# Shaping a nanobody against an HTH marR-type domain-containing protein

Our target, an HTH marR-type domain-containing protein from Oceanospirillaceae: MNHDANPGFLFADIGRLMRQRFQQQLDHSELTYAQARALIYISRYPGSRQVELAELMEIQPITLARLIDLLQQQQLVERRADPRDRRAYRLHTTAAAQNPLQQIRQIGAGIYEQMMDGLDARQRDELASSLVQIRSNLSGSQTPASTHPEPQPI

Our starting nanobody, numbered sequentially along its chain: QVQLVESGGGLVQPGGSLRLSCAASGFIDGIDQVAWFRQAPGKEREGVSWLNLDVSRTTYVDSVKDRFTISRHNANNTVYLQMNMLKPEDTAIYYCAAERLLLILGVPLFREYWGQGTQVTVSS

Here is the predicted structure of the unmutated complex.
């Protein structure tokens, strides 16, 4: 019981529960959670090199390569040769990906609302503020006004 | 909270042009996609155009490709839909929608925001 109230254990449990619910809502889809996640990242960062995308997703390059193979077999993504480096490919979604991406977005939006159920606007604002502070603490001294992109909001 | 307000709709003759505006206010940091949807009388809402803000990629449904252009003006947090060569079948209520991708603990969650819509009528 004390471990459930610890913020560190709560973050881990919440993460696991969000992934589990996402996977459950994909049960009628041809996509696994990992494939859906990769498709979202490719859609968000079109034209990325495979190694760059693997780093953003925090997965091994070989794992991403297999996910891209599966998504390409389903005609949802395509590899385009990088004109500046013939050993590299740039990743793009296809037109066929639009309906699956909309479904994935709807699942993610539904989980967000379920997660926040029972929290009023003040509580949601306080949670967001606390999470932003925690993220800043973990980012350390790399947050000064600089040429770096702004962090994504929670 | 994010608020989206559409404007620029109206009555126009076939072949004419209109420019729709979607002005965003509130906490807009992290909005990473803006889209235009439309709903004609008796039909379901359908997507028209998408703008991925961080990478400036645009996408269009085939029926409006080469006639419509989505763009952003950063100084006023406004996204535009320029509509040229308008046809009667373009008659609909046009909605602006915005999406924030939330990567919470590595899980891609989404928050969607919608405007109230603006009417476009191409010669009745």
């Amino acid at each position: 019981m004390n471990h459930d109230a610890n913020p560190g254990f709560l973050f881990a449990d919440i993460g696991r529960l969000m992934r589990q619910r996402f996977q459950q809502q994909l049960d009628h889809s041809e996509l696994t959670y990992a494939q859906a996640r990769a498709l979202i990242y490719i859609s968000r960062y079109p034209g990325s090199r495979q190694v760059e995308l693997a780093e953003l997703m925090e997965i091994q390059p070989i794992t991403l390569a297999r996910l891209i193979d599966l998504l390409q077999q389903q005609q949802l993504v395509e590899r385009r040769a990088d004109p500046r480096d013939r050993r590299a490919y740039r990743l793009h979604t296809t037109a066929a990906a639009q309906n699956p991406l909309q479904q994935i977005r709807q699942i993610g939006a539904g989980i967000y609302e379920q997660m926040m159920d029972g929290l009023d606007a003040r509580q949601r604002d306080e949670l967001a503020s606390s999470l932003v502070q925690i993220r800043s603490n973990l980012s350390g001294s790399q947050t000064p006004a600089s040429t770096h992109p702004e962090p994504q909001p929670i | 909270q994010v608020q989206l307000v559409e404007s620029g709709g109206g009555l126009v003759q076939p072949g004419g042009s209109l420019r729709l505006s979607c002005a965003a206010s509130g906490f807009i940091d992290g909005i990473d996609q803006v889209a235009w949807f439309r709903q004609a009388p008796g039909k379901e809402r359908e997507g028209v155009s998408w703008l991925n803000l961080d990478v400036s990629r645009t996408t269009y449904v085939d029926s409006v490709k080469d006639r419509f252009t989505i763009s952003r003006h950063n100084a006023n947090n406004t996204v535009y839909l320029q509509m040229n060569m308008l046809k009667p079948e373009d008659t609909a209520i046009y909605y602006c929608a915005a999406e924030r991708l939330l990567l919470i603990l590595g899980v891609p969650l989404f928050r969607e925001y919608w405007g109230q819509g603006t009417q476009v009528t191409v010669s009745s």

Every complex here was modeled by computer, so the structures and binding outcomes are predictions rather than measurements.

## The tip of CDR3

We began in CDR3 with I to F at position 104, L to M at 105 and G to L at 106, and this variant ranked lower than the start. The binder's I104 had rested on target M18 and Y112, its L105 on F11, I14, G15 and M18, and its G106 backbone had hydrogen-bonded to R37. The new shapes may have fitted poorly, but no reliable pose emerged. Like every variant that failed to improve, it was set aside.

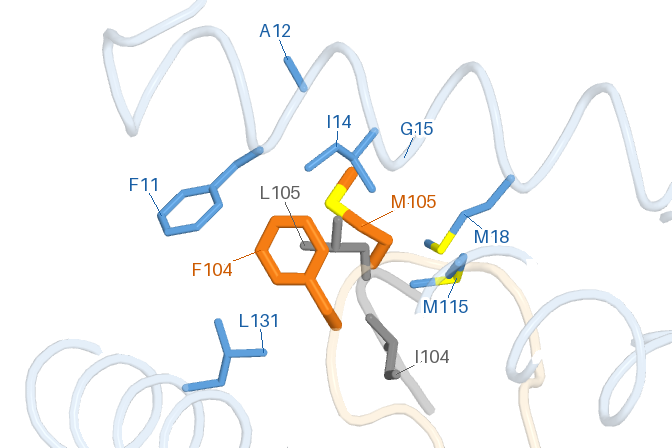
Mutations I to F at position 104 and L to M at 105 (old side chains gray, new orange), with target F11, I14 and M18 in blue. Here and below, any dashes link polar atoms that lie close in one sampled model; the discussion ignores those that don't recur across predictions.

With L to W at position 102 and L to E at 109, predicted affinity decreased. The binder's L102 had touched target Y112, while L109 had nestled among M18, I111, Y112 and M115. Burying a carboxylate in such oily surroundings was probably costly, although the placement was uncertain and the bulky tryptophan could have contributed.

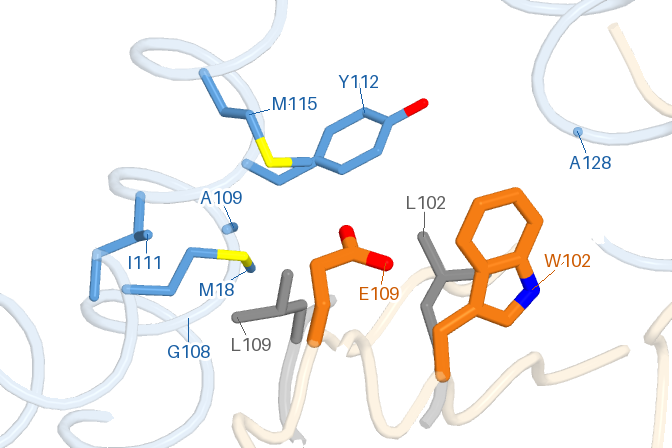
L to W at position 102 and L to E at 109, with target M18, Y112 and M115.

## The base and flanks of CDR3

Next came Q to N at position 33, in CDR1, and E to Y at 112, in CDR3. This variant outperformed the start in silico and became the best design so far. Either amide at 33 only grazed target R105, but the new tyrosine lay against target A109, where glutamate had lacked a lasting partner. The binder's V107 also reached target F22 and Y33. Added nonpolar contact plausibly helped, though neither mutation was tested alone.

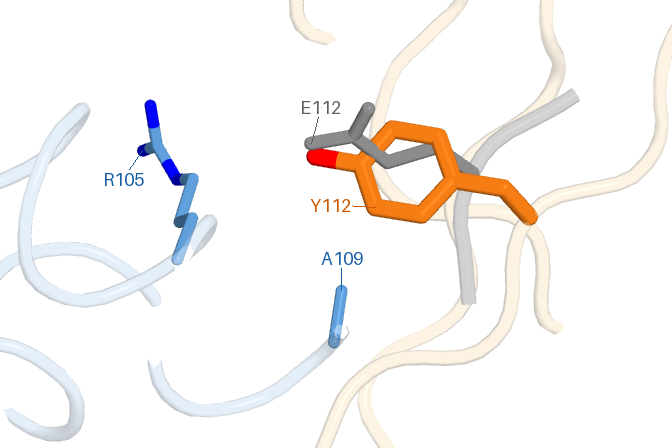
E to Y at position 112, beside target R105 and A109.

On that background, F to L at position 27 and F to L at 110 were predicted to diminish binding. Position 27, in CDR1, stayed off the interface. The binder's F110 had spanned target I40, R105, G108 and A109; leucine made a backbone hydrogen bond with G108 but lost I40, suggesting that the ring's reach mattered.

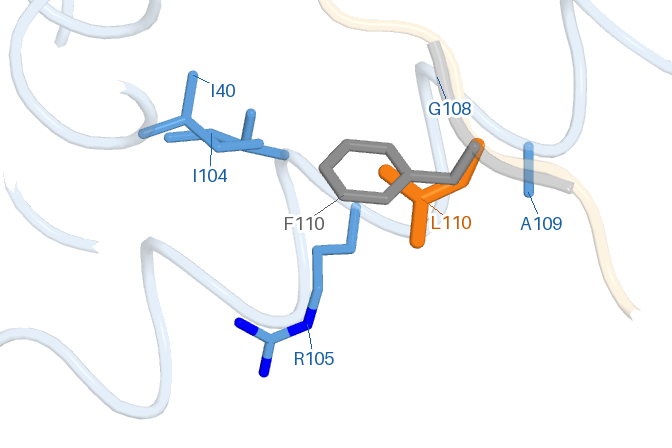
F to L at position 110, among target I40, R105, G108 and A109.

A variant with L to I at position 105, G to Y at 106 and R to N at 111 ranked far worse. It reshaped the leucine facing target F11 and M18, added bulk near target R37, and removed an arginine that had leaned on target Y112 and paired with D125. Without a trustworthy pose, we could not separate those effects.

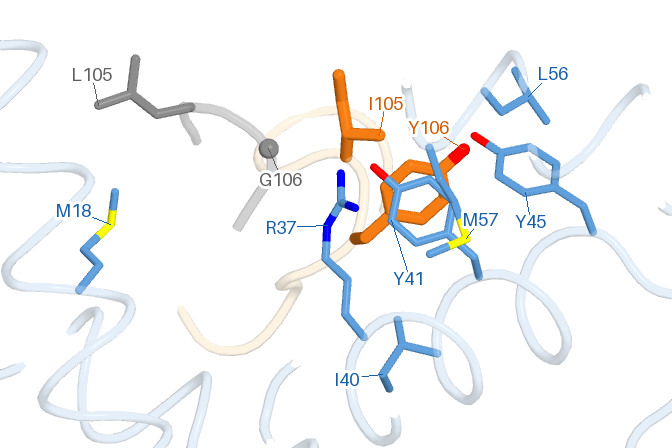
L to I at position 105 and G to Y at 106, laid onto the earlier pose near target M18, R37 and Y41.

## CDR1 and the CDR3 loop

Mutating D to S at position 29 and R to S at 100 left predicted affinity essentially unchanged. Neither position, in CDR1 and CDR3 respectively, held on to the target before or after, which probably explains why their charges were dispensable.

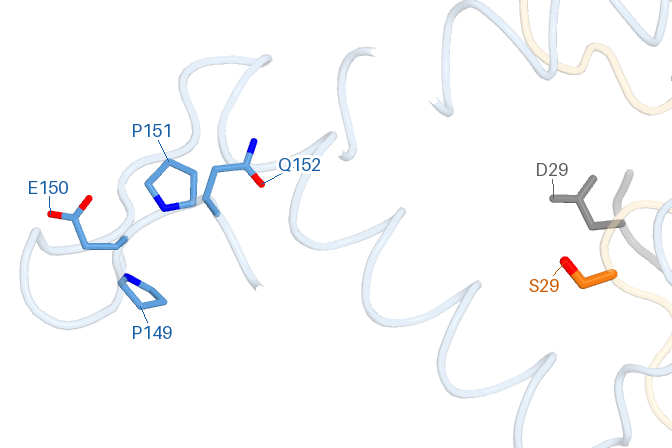
D to S at position 29, with target P149 through Q152.

G to Q at position 106 with L to V at 109 ranked about level with the best design so far. Glutamine kept the backbone bond to target R37 and added hydrogen bonds to R37, Y41 and E58. The shorter valine retained target I111 and Y112 but gave up M18, F22, G108 and M115. A polar gain may have offset a hydrophobic loss; either way, glycine was not indispensable at 106.

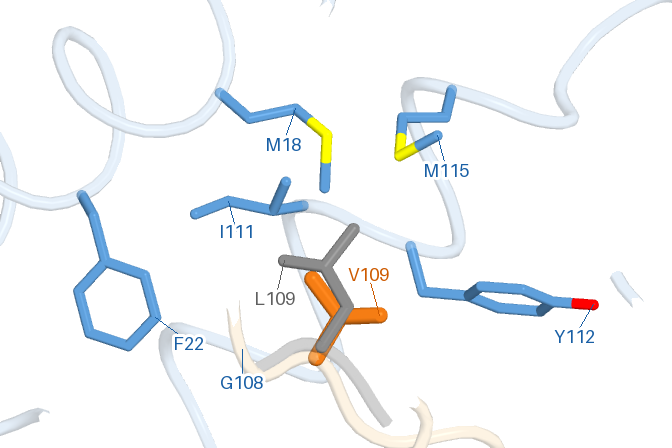
L to V at position 109, facing target M18, F22, I111 and Y112.

Then we had F to L at position 27, L to S at 105 and R to F at 111, and predicted affinity decreased sharply. No dependable pose was found. Position 27 had lacked a steady partner, so the likelier causes were a small polar serine facing the greasy patch around target F11 and I14, and the missing charge opposite target D125.

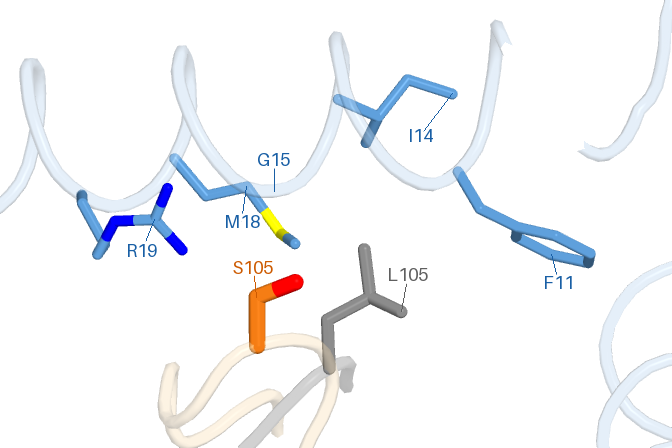
L to S at position 105, with target F11, I14, G15 and M18.

F to Y at position 27 and R to F at 100 made no real difference to the ranking. Like the residues they replaced, neither aromatic side chain settled against the target, so they apparently had little to contribute.

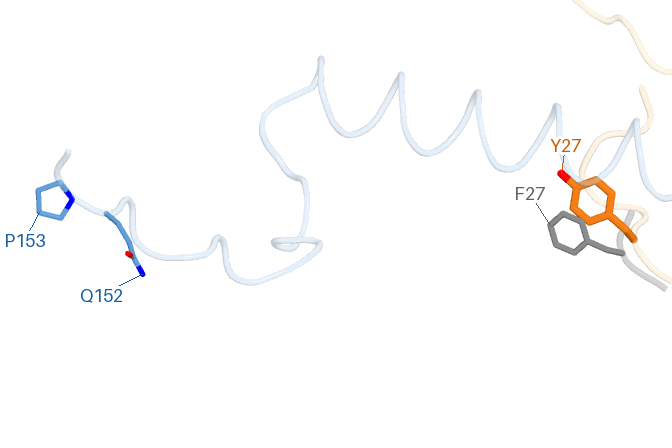
F to Y at position 27, with target Q152 and P153.

The pairing of R to I at position 100 and R to W at 111 underperformed in silico. Position 100 remained unengaged. Tryptophan still lay against target Y112 but could not reproduce arginine's salt bridge to D125. Since position 100 had tolerated quite different residues, 111 seemed the likelier cause.

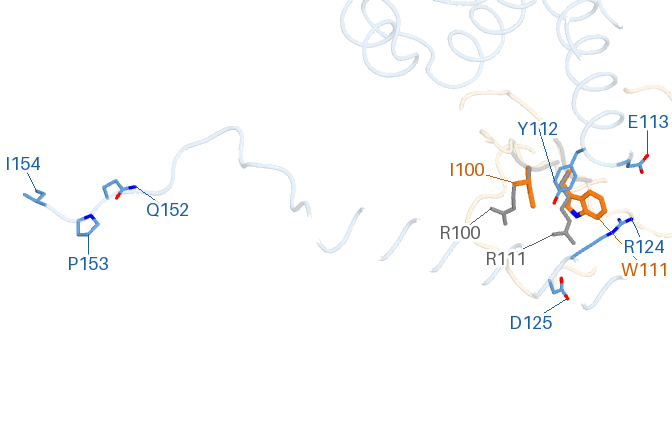
R to I at position 100 and R to W at 111, with target Y112, R124 and D125.

## CDR2 and its neighboring loops

After D to N at position 32, in CDR1, and V to I at 55, in CDR2, predicted affinity held about steady. Neutral asparagine surrendered the salt bridge to target R44, while isoleucine settled onto target P46, which valine had merely brushed. The binder's R57 also hydrogen-bonded to target T93, so gains and losses may have canceled.

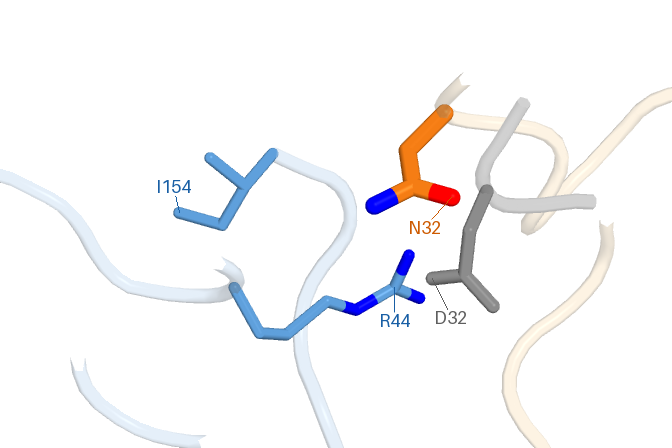
D to N at position 32, beside target R44.

Combining T to N at position 59, V to Q at 107 and F to L at 110 was predicted to diminish binding greatly. In CDR2, T59 had met target Q98, and in CDR3, V107 had sat against target M18, F22 and Y33. The variant could not be placed with confidence, but a polar amide on that nonpolar surface may have compounded the loss of the ring at 110.

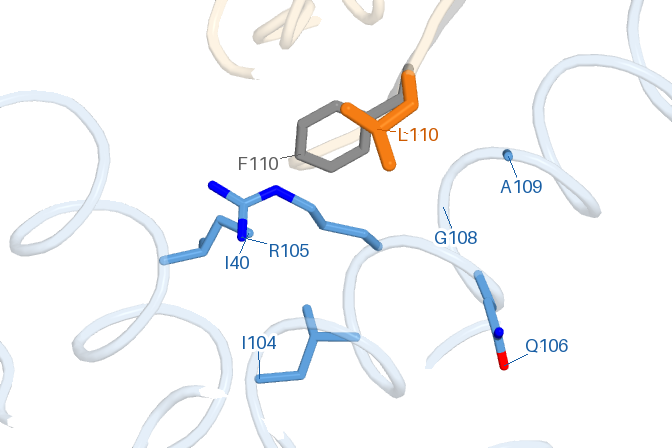
F to L at position 110, with target I40, R105 and A109.

With R to Y at position 57 and R to Q at 100, the variant ranked far higher and became the best design so far. Arginine at 57 had lacked a stable partner, whereas tyrosine lay against target P46 and H92 and hydrogen-bonded to the histidine. Aromatic rings suit proline, and removing a positive charge near target R80 may also have helped. Position 100 stayed idle, making tyrosine the likelier contributor. The whole pose shifted too, letting the backbone of framework G47 bond to target Q102.

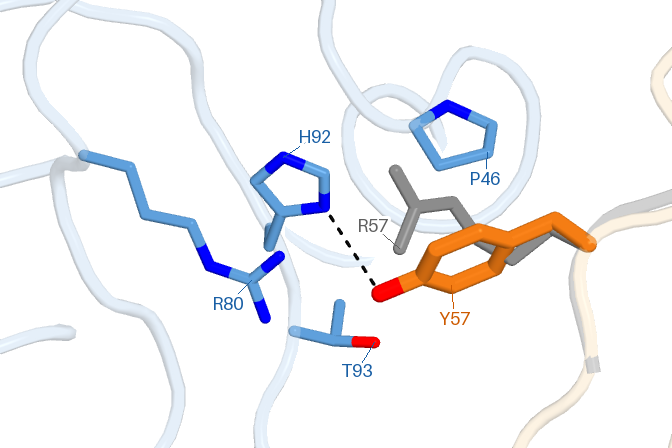
R to Y at position 57, with the old binder laid onto the new pose near target P46, R80 and H92.

## Around target R44, R105 and Y112

From there, D to E at position 32, P to Y at 108 and F to I at 110 underperformed by a wide margin in silico. Glutamate preserved the salt bridge to target R44. Tyrosine at 108 kept target I40 and gained Y41 but lost proline's contacts with Y33 and R37, while isoleucine at 110 let go of I40 and G108. The pose moved, suggesting that CDR3 no longer seated as well.

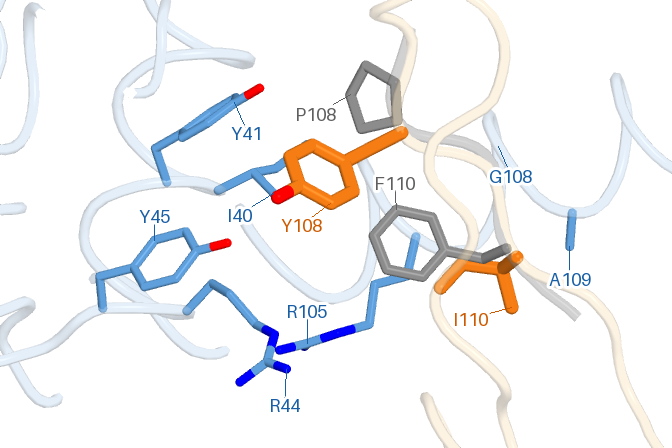
P to Y at position 108 and F to I at 110, with target I40, Y41 and R105.

S to D at position 56, T to P at 58 and R to K at 111 were together predicted to boost binding, and all were carried forward. Neither CDR2 position engaged the target before or after, and lysine only skimmed target Y112, where arginine had rested. The binder's W50 regained target Q102, but the contacts explained little. Proline may have stiffened CDR2, or replacing arginine may have eased repulsion from target R124.

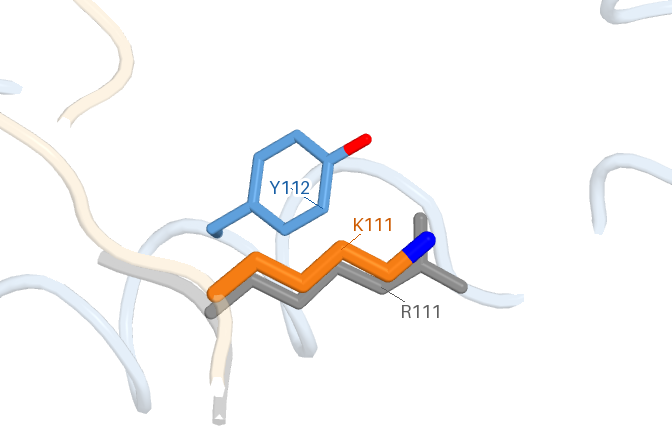
R to K at position 111, beside target Y112.

With N to E at position 33, P to S at 58 and K to R at 111, predicted affinity decreased steeply. Yet glutamate formed salt bridges with target R44 and R105 that asparagine had lacked, and arginine returned to target Y112. Position 58 stayed clear of the target, and the binder's W50 lost target Q102. These contacts did not account for so large a drop.

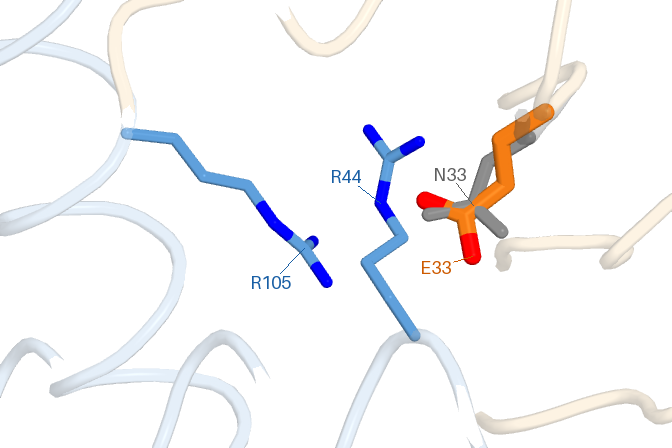
N to E at position 33, with target R44 and R105.

## The whole interface

The best design overall ranked far higher than the start. It carried Q to N at position 33, S to D at 56, R to Y at 57, T to P at 58, R to Q at 100, R to K at 111 and E to Y at 112.

Its sequence was: QVQLVESGGGLVQPGGSLRLSCAASGFIDGIDNVAWFRQAPGKEREGVSWLNLDVDYPTYVDSVKDRFTISRHNANNTVYLQMNMLKPEDTAIYYCAAEQLLLILGVPLFKYYWGQGTQVTVSS

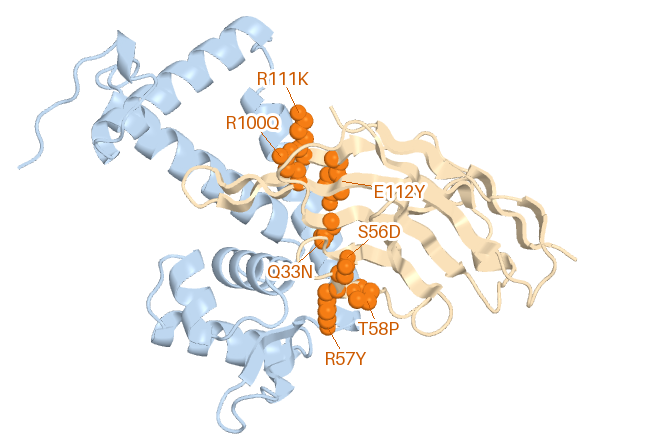
The final complex, with the target pale blue, the binder pale orange and side chains that differ from the start as orange spheres.

So what did this target want? The predictions favored a hydrophobic CDR3, with I104, L105, V107 and L109 gathered around target M18, a compact P108 against target Y33 and R37, and an aromatic F110 reaching target I40. Around that core, the favored design had tyrosine at 57 against target P46 and H92, tyrosine at 112 on target A109, and acidic residues at 32, 54 and 99 facing target R44 or R105. It also had N33, D56, P58 and K111, though their individual roles remained unresolved.

Binder positions 27, 29 and 100 appeared permissive. The changes to avoid, all judged in combinations, were replacing L105, putting polar or charged side chains at 107 or 109, enlarging 108, shrinking 110, and placing neutral residues at 111. Nor did the predictions reward extra salt bridges for their own sake.